Q: The target is 6-phosphogluconolactonase from Pseudomonadota.

Target sequence: MSDETRLSRPEGWHEFADNAAMAAACADRVSAIIADAIADRGEAVVAFPGGSTPVAAFELLKERPLDWEKVTILPGDDRMVDHTDKLSNFAMLEAHFGATAARLVPLVGKGEKALADAAPVNERLSALAWPLDLAWLGAGGDGHTASIFPGPDYRTALTTKARALKVTPDPLPPEAPVARITLSAASIRSARHRMVSIRGGDKRDVLLAALSDGSESPYPVGVVLDSSPAEFYWSPA

Starting minibinder: SAVAEFAELLKQLRAAKARKAEAPKGSPERRALRKEIRRLKYLILKIWFKNMDDPAIPELNREFRVAIAGDDEDDDD

Predicted complex (target, then binder):
């Protein structure tokens, strides 16, 4: 039982010495997925995460010589705020990819911070090629992914056929005390490729436990990915 | 009961976090407490997952999520 203190590594698991190495690998892989989608289907539709972990990869990726005019990027989840708010994942995507020719599609559009539900969002998403070519995700210390949290919206997020849904975490996270629009488990599971990138020992242990337990996991990321293979990228910091 | 077990684990989690806050950064004691906190978080969420329809659990889960707010900020090794 020589490695019981290290959980079995799932297929597709990649560990890196630091965030720069992980970022280079993520940028290379995302670039390859996009190029292949364009070659095979004439376009790429990809969902990207928020937060600080993907920033170094975004800086590398935006400089890649992709046919950006054939690329659509949307957030995997977003806070229901205006695009001038620092909490907006769409504003983050604009900051990194706005100088490319990529089409940037919001989950929370202008004037949509107070929507009662995701019906206008799902109408906008219905115009996109589907399934996604890539769902690129993070994971939280409570095992959430996108905005699929342990909490009141969990079962709906796992079972809806809609591409996206409105969720209100309970309690609201103090750093982002607002409702969100998230891609559903159906959207994530149907994606042609899934990537998860995380940093730190605590998040590694959460993700490894989640993947080991699969459908029995108390962590949403484990349940979302149970029957849907993904590639995993981890660095200590 | 599931409610009683959740409440007891949450009490243990709060105590472990208080002890960790007093432990020197980088110490063996702080590392051990970090592992214990992860174990307690996992056990609490497991009870939540099995009991998320029980009307008593949402308030305890709310307390749990408040207790762990900010945990990702200070332990990046």
């Amino acid at each position: 039982m020589s490695d019981e203190t290290r959980l079995s590594r799932p297929e597709g698991w990649h560990e890196f010495a630091d965030n720069a190495a992980m970022a280079a690998a993520c940028a290379d892989r995302v670039s390859a997925i996009i190029a292949d989608a364009i070659a095979d289907r004439g376009e790429a539709v990809v969902a990207f995460p928020g937060g600080s972990t993907p920033v170094a990869a975004f800086e590398l990726l935006k400089e890649r010589p992709l046919d950006w005019e054939k690329v659509t990027i949307l957030p995997g989840d977003d806070r229901m705020v205006d695009h001038t708010d620092k909490l907006s994942n769409f504003a983050m995507l604009e900051a990194h990819f706005g100088a490319t020719a990529a089409r940037l599609v919001p989950l929370v559009g202008k004037g949509e911070k107070a929507l009662a539900d995701a019906a206008p969002v799902n109408e906008r998403l219905s115009a996109l090629a589907w399934p996604l070519d890539l769902a690129w995700l993070g994971a939280g210390g409570d095992g959430h992914t996108a905005s699929i949290f342990p909490g009141p919206d969990y079962r709906t997020a796992l079972t809806t056929k809609a591409r996206a849904l409105k969720v209100t975490p309970d309690p609201l996270p103090p750093e982002a005390p607002v409702a969100r629009i998230t891609l559903s488990a159906a959207s994530i599971r149907s994606a042609r490729h899934r990537m998860v990138s995380i940093r730190g020992g605590d998040k590694r242990d959460v993700l490894l436990a989640a993947l080991s337990d699969g459908s029995e996991s108390p962590y949403p990321v484990g349940v979302v990915l149970d029957s849907s293979p993904a590639e995993f990228y981890w660095s200590p910091a | 009961s599931a409610v009683a077990e959740f409440a007891e684990l949450l009490k243990q989690l709060r105590a472990a976090k208080a002890r960790k806050a007093e432990a020197p950064k980088g110490s063996p004691e702080r590392r051990a407490l970090r592992k214990e906190i992860r174990r307690l978080k996992y056990l609490i969420l497991k009870i939540w997952f099995k009991n998320m329809d029980d009307p008593a659990i949402p308030e305890l889960n709310r307390e749990f999520r408040v207790a762990i707010a900010g945990d990702d900020e200070d332990d990046d090794d």

All structures here are computed, so every effect on binding is a prediction rather than a measurement.

What does K46M do? The binder's Lys46 rests against the target's Pro218.

A: Predicted affinity rises, and the swap is kept. Met46 touches the same proline, whose nonpolar ring probably suits an uncharged neighbor.

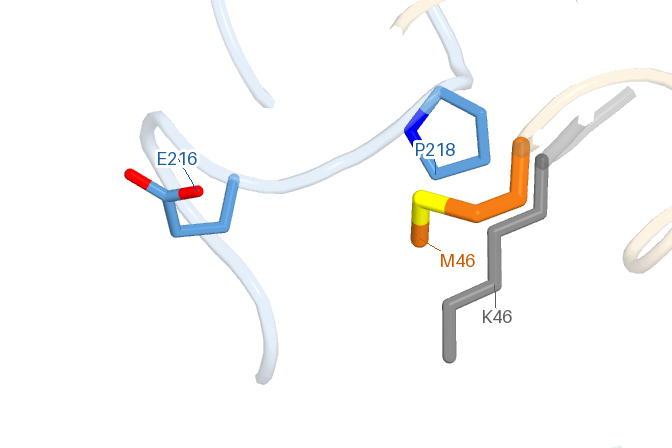
K46M, with the old side chain in gray, the new one in orange, and target residues Glu216 and Pro218 in blue. Only one of the repeated predictions is pictured each time, with dashes for its possible hydrogen bonds; the description keeps to bonds found in a majority of the models.

Q: The binder's Trp48 lies against the target's Pro150, Gly151 and Tyr154. How does W48F fare?

A: Predicted affinity falls sharply, so Trp48 stays. The variant has no reliable bound structure to inspect, but the smaller ring may cover too little of this patch.

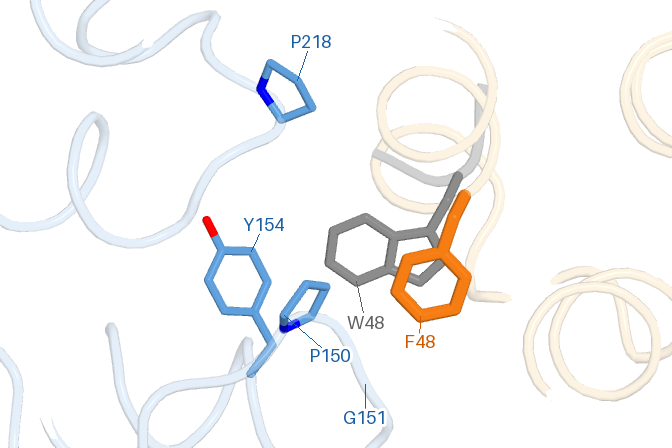
W48F with target residues Pro150, Gly151, Tyr154 and Pro218.

Q: What about F49H? Phe49 contacts the target's Tyr154, Glu216, Ser217 and Pro218.

A: It is predicted to be strongly beneficial and joins Met46 in the best design so far. His49 retains only Tyr154 and Pro218, while the binder's Asn61 and Asp72 gain hydrogen bonds to the target backbone at Pro150 and Gly141, respectively. A smaller, more polar ring may let the binder settle more favorably.

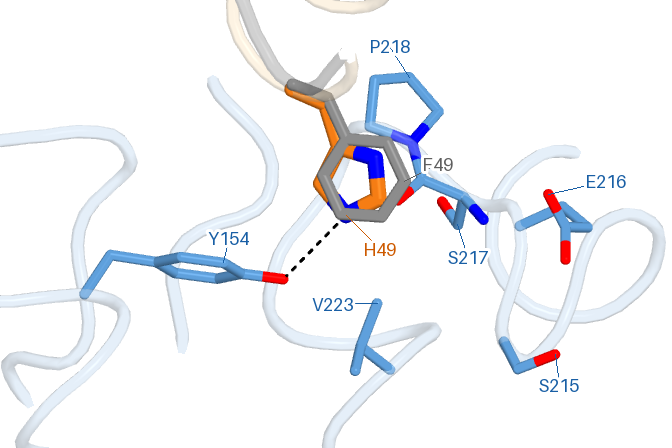
F49H with target residues Tyr154, Glu216, Ser217 and Pro218.

Q: The binder's Tyr42 hydrogen-bonds to the target's Asp213 and leans on Pro218 and Tyr219. What happens with Y42V?

A: Predicted affinity drops steeply, and the swap is discarded. The binder cannot be placed with confidence. Valine is probably too short to fill the space, and it has no hydroxyl to offer Asp213.

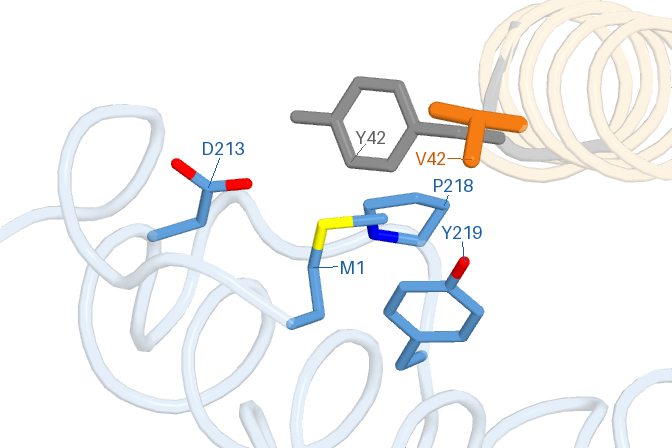
Y42V with target residues Asp213, Pro218 and Tyr219.

Q: Suppose that tyrosine changes through Y42R, together with R62E. Arg62 forms a salt bridge with the target's Asp170 and touches Pro171.

A: The pair is predicted to be strongly deleterious and is not kept. The binder shifts, with Arg42 pairing with Asp213 and touching Tyr219 but missing Pro218. Glu62 finds no lasting partner, and the binder's Arg65 trades its salt bridge to the target's Asp142 for one to Asp170. Repulsion between Glu62 and Asp170 is plausible, though either swap could be responsible.

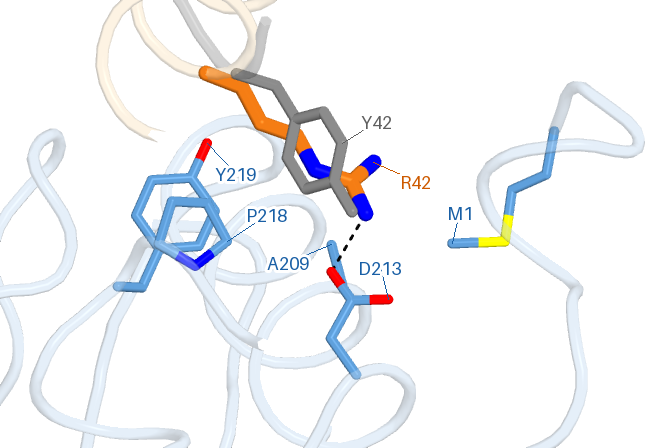
Y42R with target residues Asp213, Pro218 and Tyr219.

Q: Asp75 and Asp76, in the binder's tail, have no stable target contacts. What do D75K and D76V do together?

A: Predicted affinity falls, so both aspartates remain. Lys75 only grazes the target's Glu175, and Val76 stays unengaged. These contacts do not explain the loss.

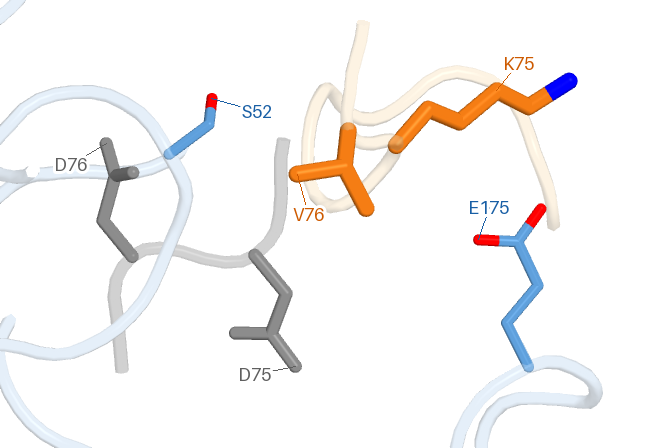
D75K and D76V, with the old binder overlaid on the new pose, and target residues Ser52 and Glu175.

Q: And W48Q with D74Y? Trp48 covers the target's Pro150, Gly151 and Tyr154, whereas Asp74 has no regular partner.

A: This variant falls far below the best design so far in predicted affinity and is set aside. Gln48 loses hold of the patch, and Tyr74 just brushes the target's Lys203. The binder moves, and its His49 and Met52 lose Tyr154. Given W48F, the missing tryptophan is the likelier cause, although this pair does not isolate it.

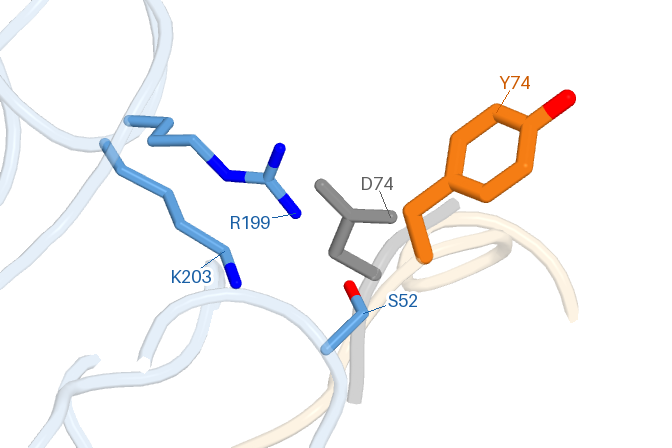
D74Y with target residues Ser52, Arg199 and Lys203.

Q: How about H49L plus R62A? His49 sits against the target's Tyr154 and Pro218, and Arg62 against its Asp170 and Pro171.

A: Together they are predicted to be highly deleterious, and neither is adopted. No dependable bound arrangement emerges. Alanine cannot form the salt bridge and leucine lacks histidine's polarity, but their effects cannot be separated.

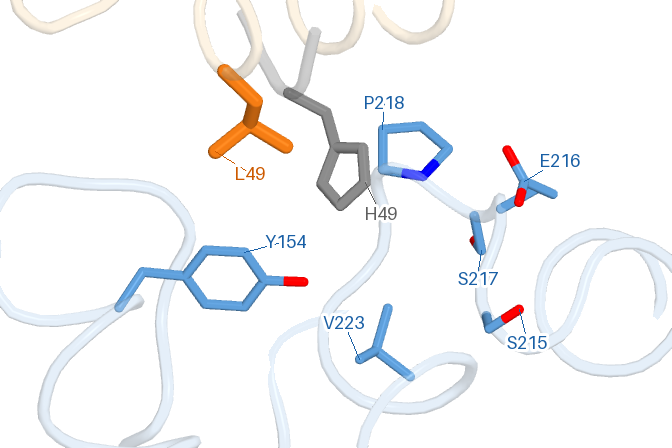
H49L with target residues Tyr154, Glu216, Ser217 and Pro218.

Q: The binder's Asp72 hydrogen-bonds to the target backbone at Gly141 and touches Lys203. What follows from D72L?

A: A large fall in predicted affinity, so Asp72 stays. Leu72 meets the target's Asp142 instead. Elsewhere, the binder's Val66 gains contact with Pro171, while His49 loses Tyr154. Trading a hydrogen bond for a nonpolar group beside an acid is probably unfavorable.

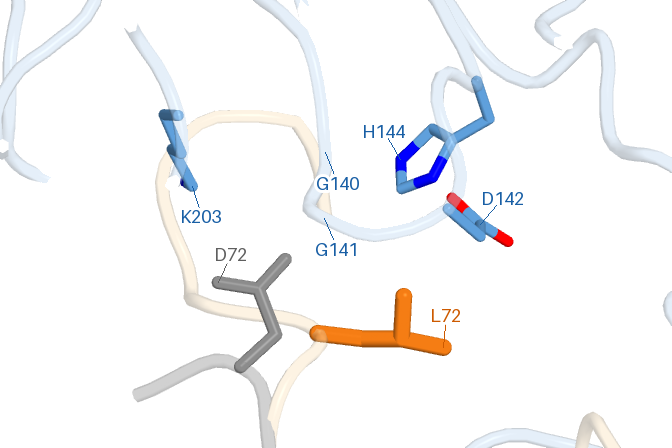
D72L with target residues Gly141, Asp142 and Lys203.

Q: What of R62W with D77E? Arg62 pairs with the target's Asp170, while Asp77 makes no persistent contact.

A: Predicted affinity falls a long way, and the variant is dropped. Neither new residue holds on to the target, and the binder shifts, losing the hydrogen bonds from Asn61 and Asp72. The lost salt bridge seems a likelier cause than the conservative tail swap.

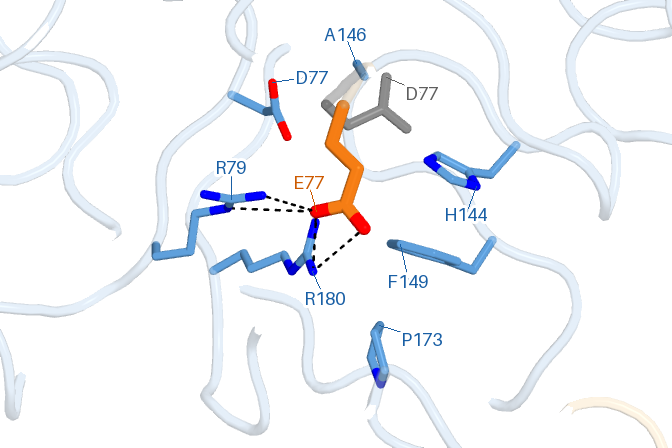
D77E in the binder, with target residues including Arg79, His144 and Arg180.

Q: The binder's Val66 only skims the target's Pro171. How does V66R turn out?

A: It is predicted to be beneficial and is carried forward. Arg66 makes fuller contact with Pro171, probably because its longer chain reaches the ring more easily. No new salt bridge appears.

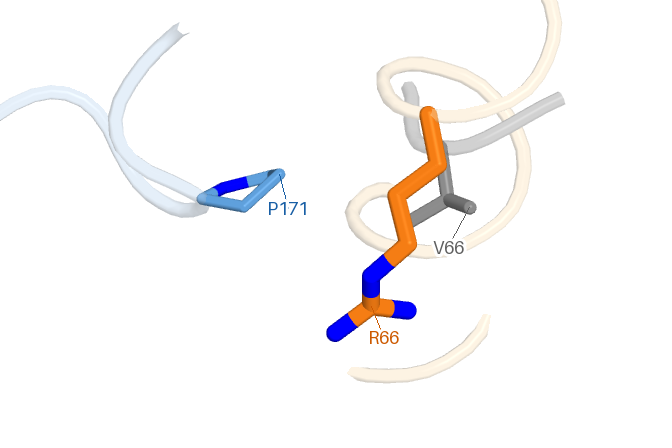
V66R with target residue Pro171.

Q: What does M52Y do? Met52 nestles against the target's Tyr154 and Arg155.

A: Predicted affinity falls heavily, so methionine is retained. Tyr52 keeps only Arg155, while the binder's His49 loses Tyr154 and Asn61 loses its hydrogen bond. A rigid ring may fit poorly where a flexible chain can adapt.

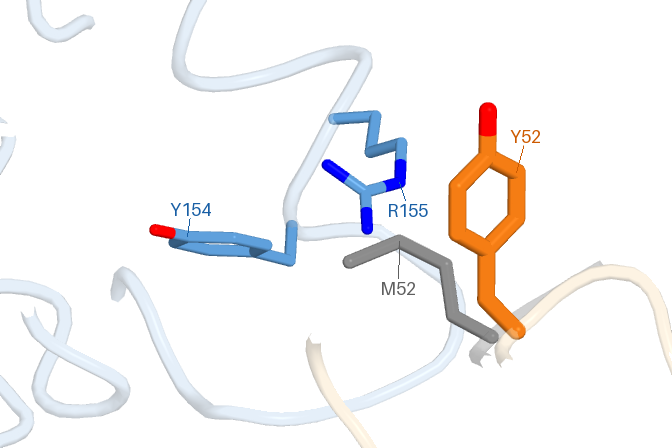
M52Y with target residues Tyr154 and Arg155.

Q: And R62Y alone, replacing the arginine that meets the target's Asp170 and Pro171?

A: The swap is predicted to be strongly deleterious and is rejected. Tyr62 has no steady partner, the binder moves, and its Arg65 again leaves Asp142 for Asp170. This single swap suggests that the Arg62 salt bridge helps position the binder, which also fits the glutamate, alanine and tryptophan variants.

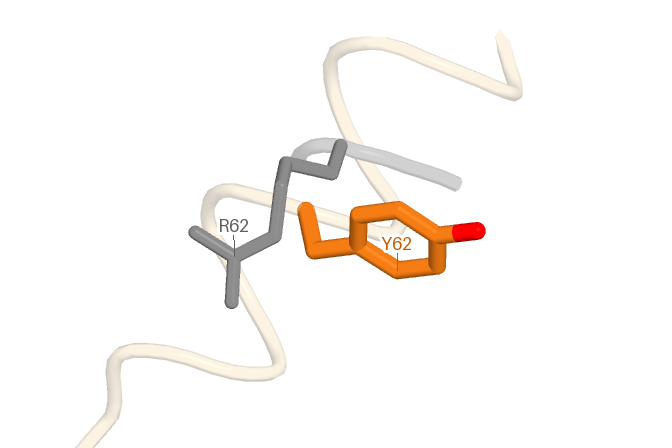
R62Y, with the old binder overlaid on the new pose and no target residue near enough to draw.

Q: In the best design so far, Asp72 touches the target's Gly140 and Lys203 and bonds to the Gly141 backbone. What about D72A?

A: Predicted affinity falls, and Asp72 is kept. Ala72 makes no lasting contact. As with leucine, the likely cost is the lost hydrogen bond, and perhaps the negative charge near Lys203.

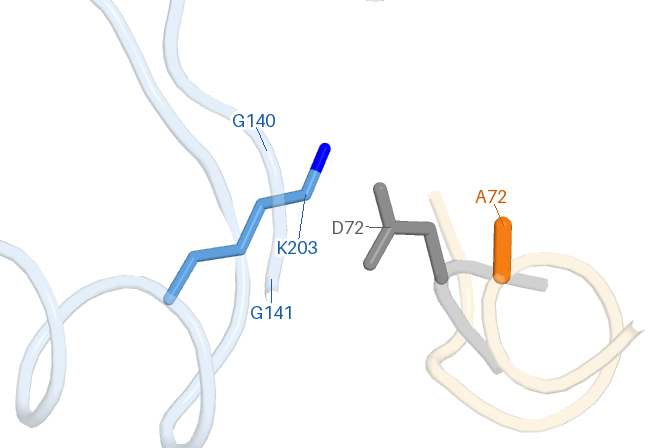
D72A with target residues Gly140, Gly141 and Lys203.

Q: How do H49K and P58A fare together? His49 touches the target's Tyr154 and Pro218, and Pro58, in the binder's third helix, has no stable target contact.

A: Predicted affinity rises, and both are kept. Lys49 hydrogen-bonds to the target backbone at Ser215 and Ser217, while Ala58 remains unengaged. Lysine may suit the loop's carbonyl groups and alanine may steady the helix, so neither gets sole credit.

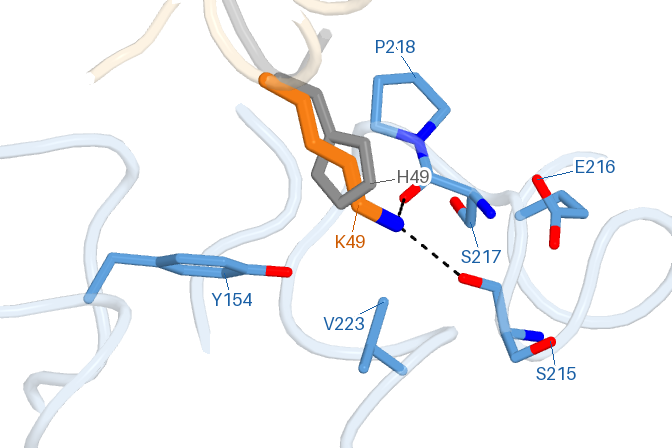
H49K with target residues Tyr154, Ser215, Ser217 and Pro218.

Q: Which design is best overall?

A: The one carrying K46M, F49K, P58A and V66R relative to the start. Its predicted affinity is far higher, and its interface is modeled with confidence.

Final sequence: SAVAEFAELLKQLRAAKARKAEAPKGSPERRALRKEIRRLKYLILMIWKKNMDDPAIAELNREFRRAIAGDDEDDDD

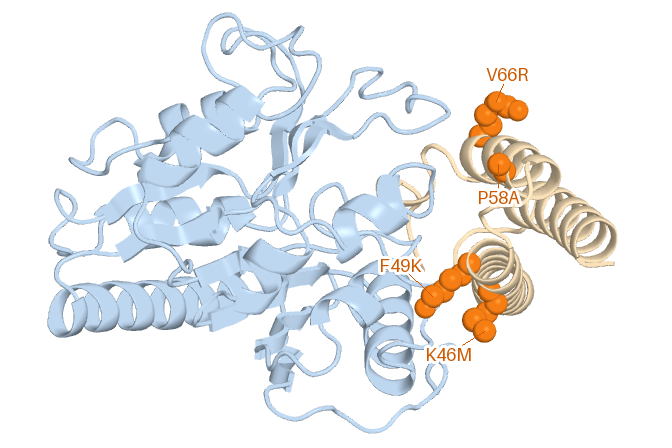
The final complex, with the target in pale blue, the binder in pale orange and the changed side chains as orange spheres.

Q: What does this target want from a binder?

A: The predictions favor large aromatics on the binder's second helix: Trp48 over the target's Pro150, Gly151 and Tyr154, and Tyr42 against Pro218 and Tyr219 with a hydrogen bond to Asp213. Flexible, nonpolar methionine suits binder positions 46 and 52. Position 49 appears to prefer a polar side chain, either histidine or, alongside Ala58, lysine.

Farther along the binder, they favor Arg62 paired with the target's Asp170, Arg65 paired with Asp142, a long side chain at 66 reaching Pro171, and Asp72 bonded to the Gly141 backbone. They argue against shrinking Tyr42 or Trp48, replacing Arg62, putting tyrosine at 52 or making 72 nonpolar. Even the acidic tail calls for care, since changing Asp75 and Asp76 together lowers predicted affinity despite their lack of steady contacts.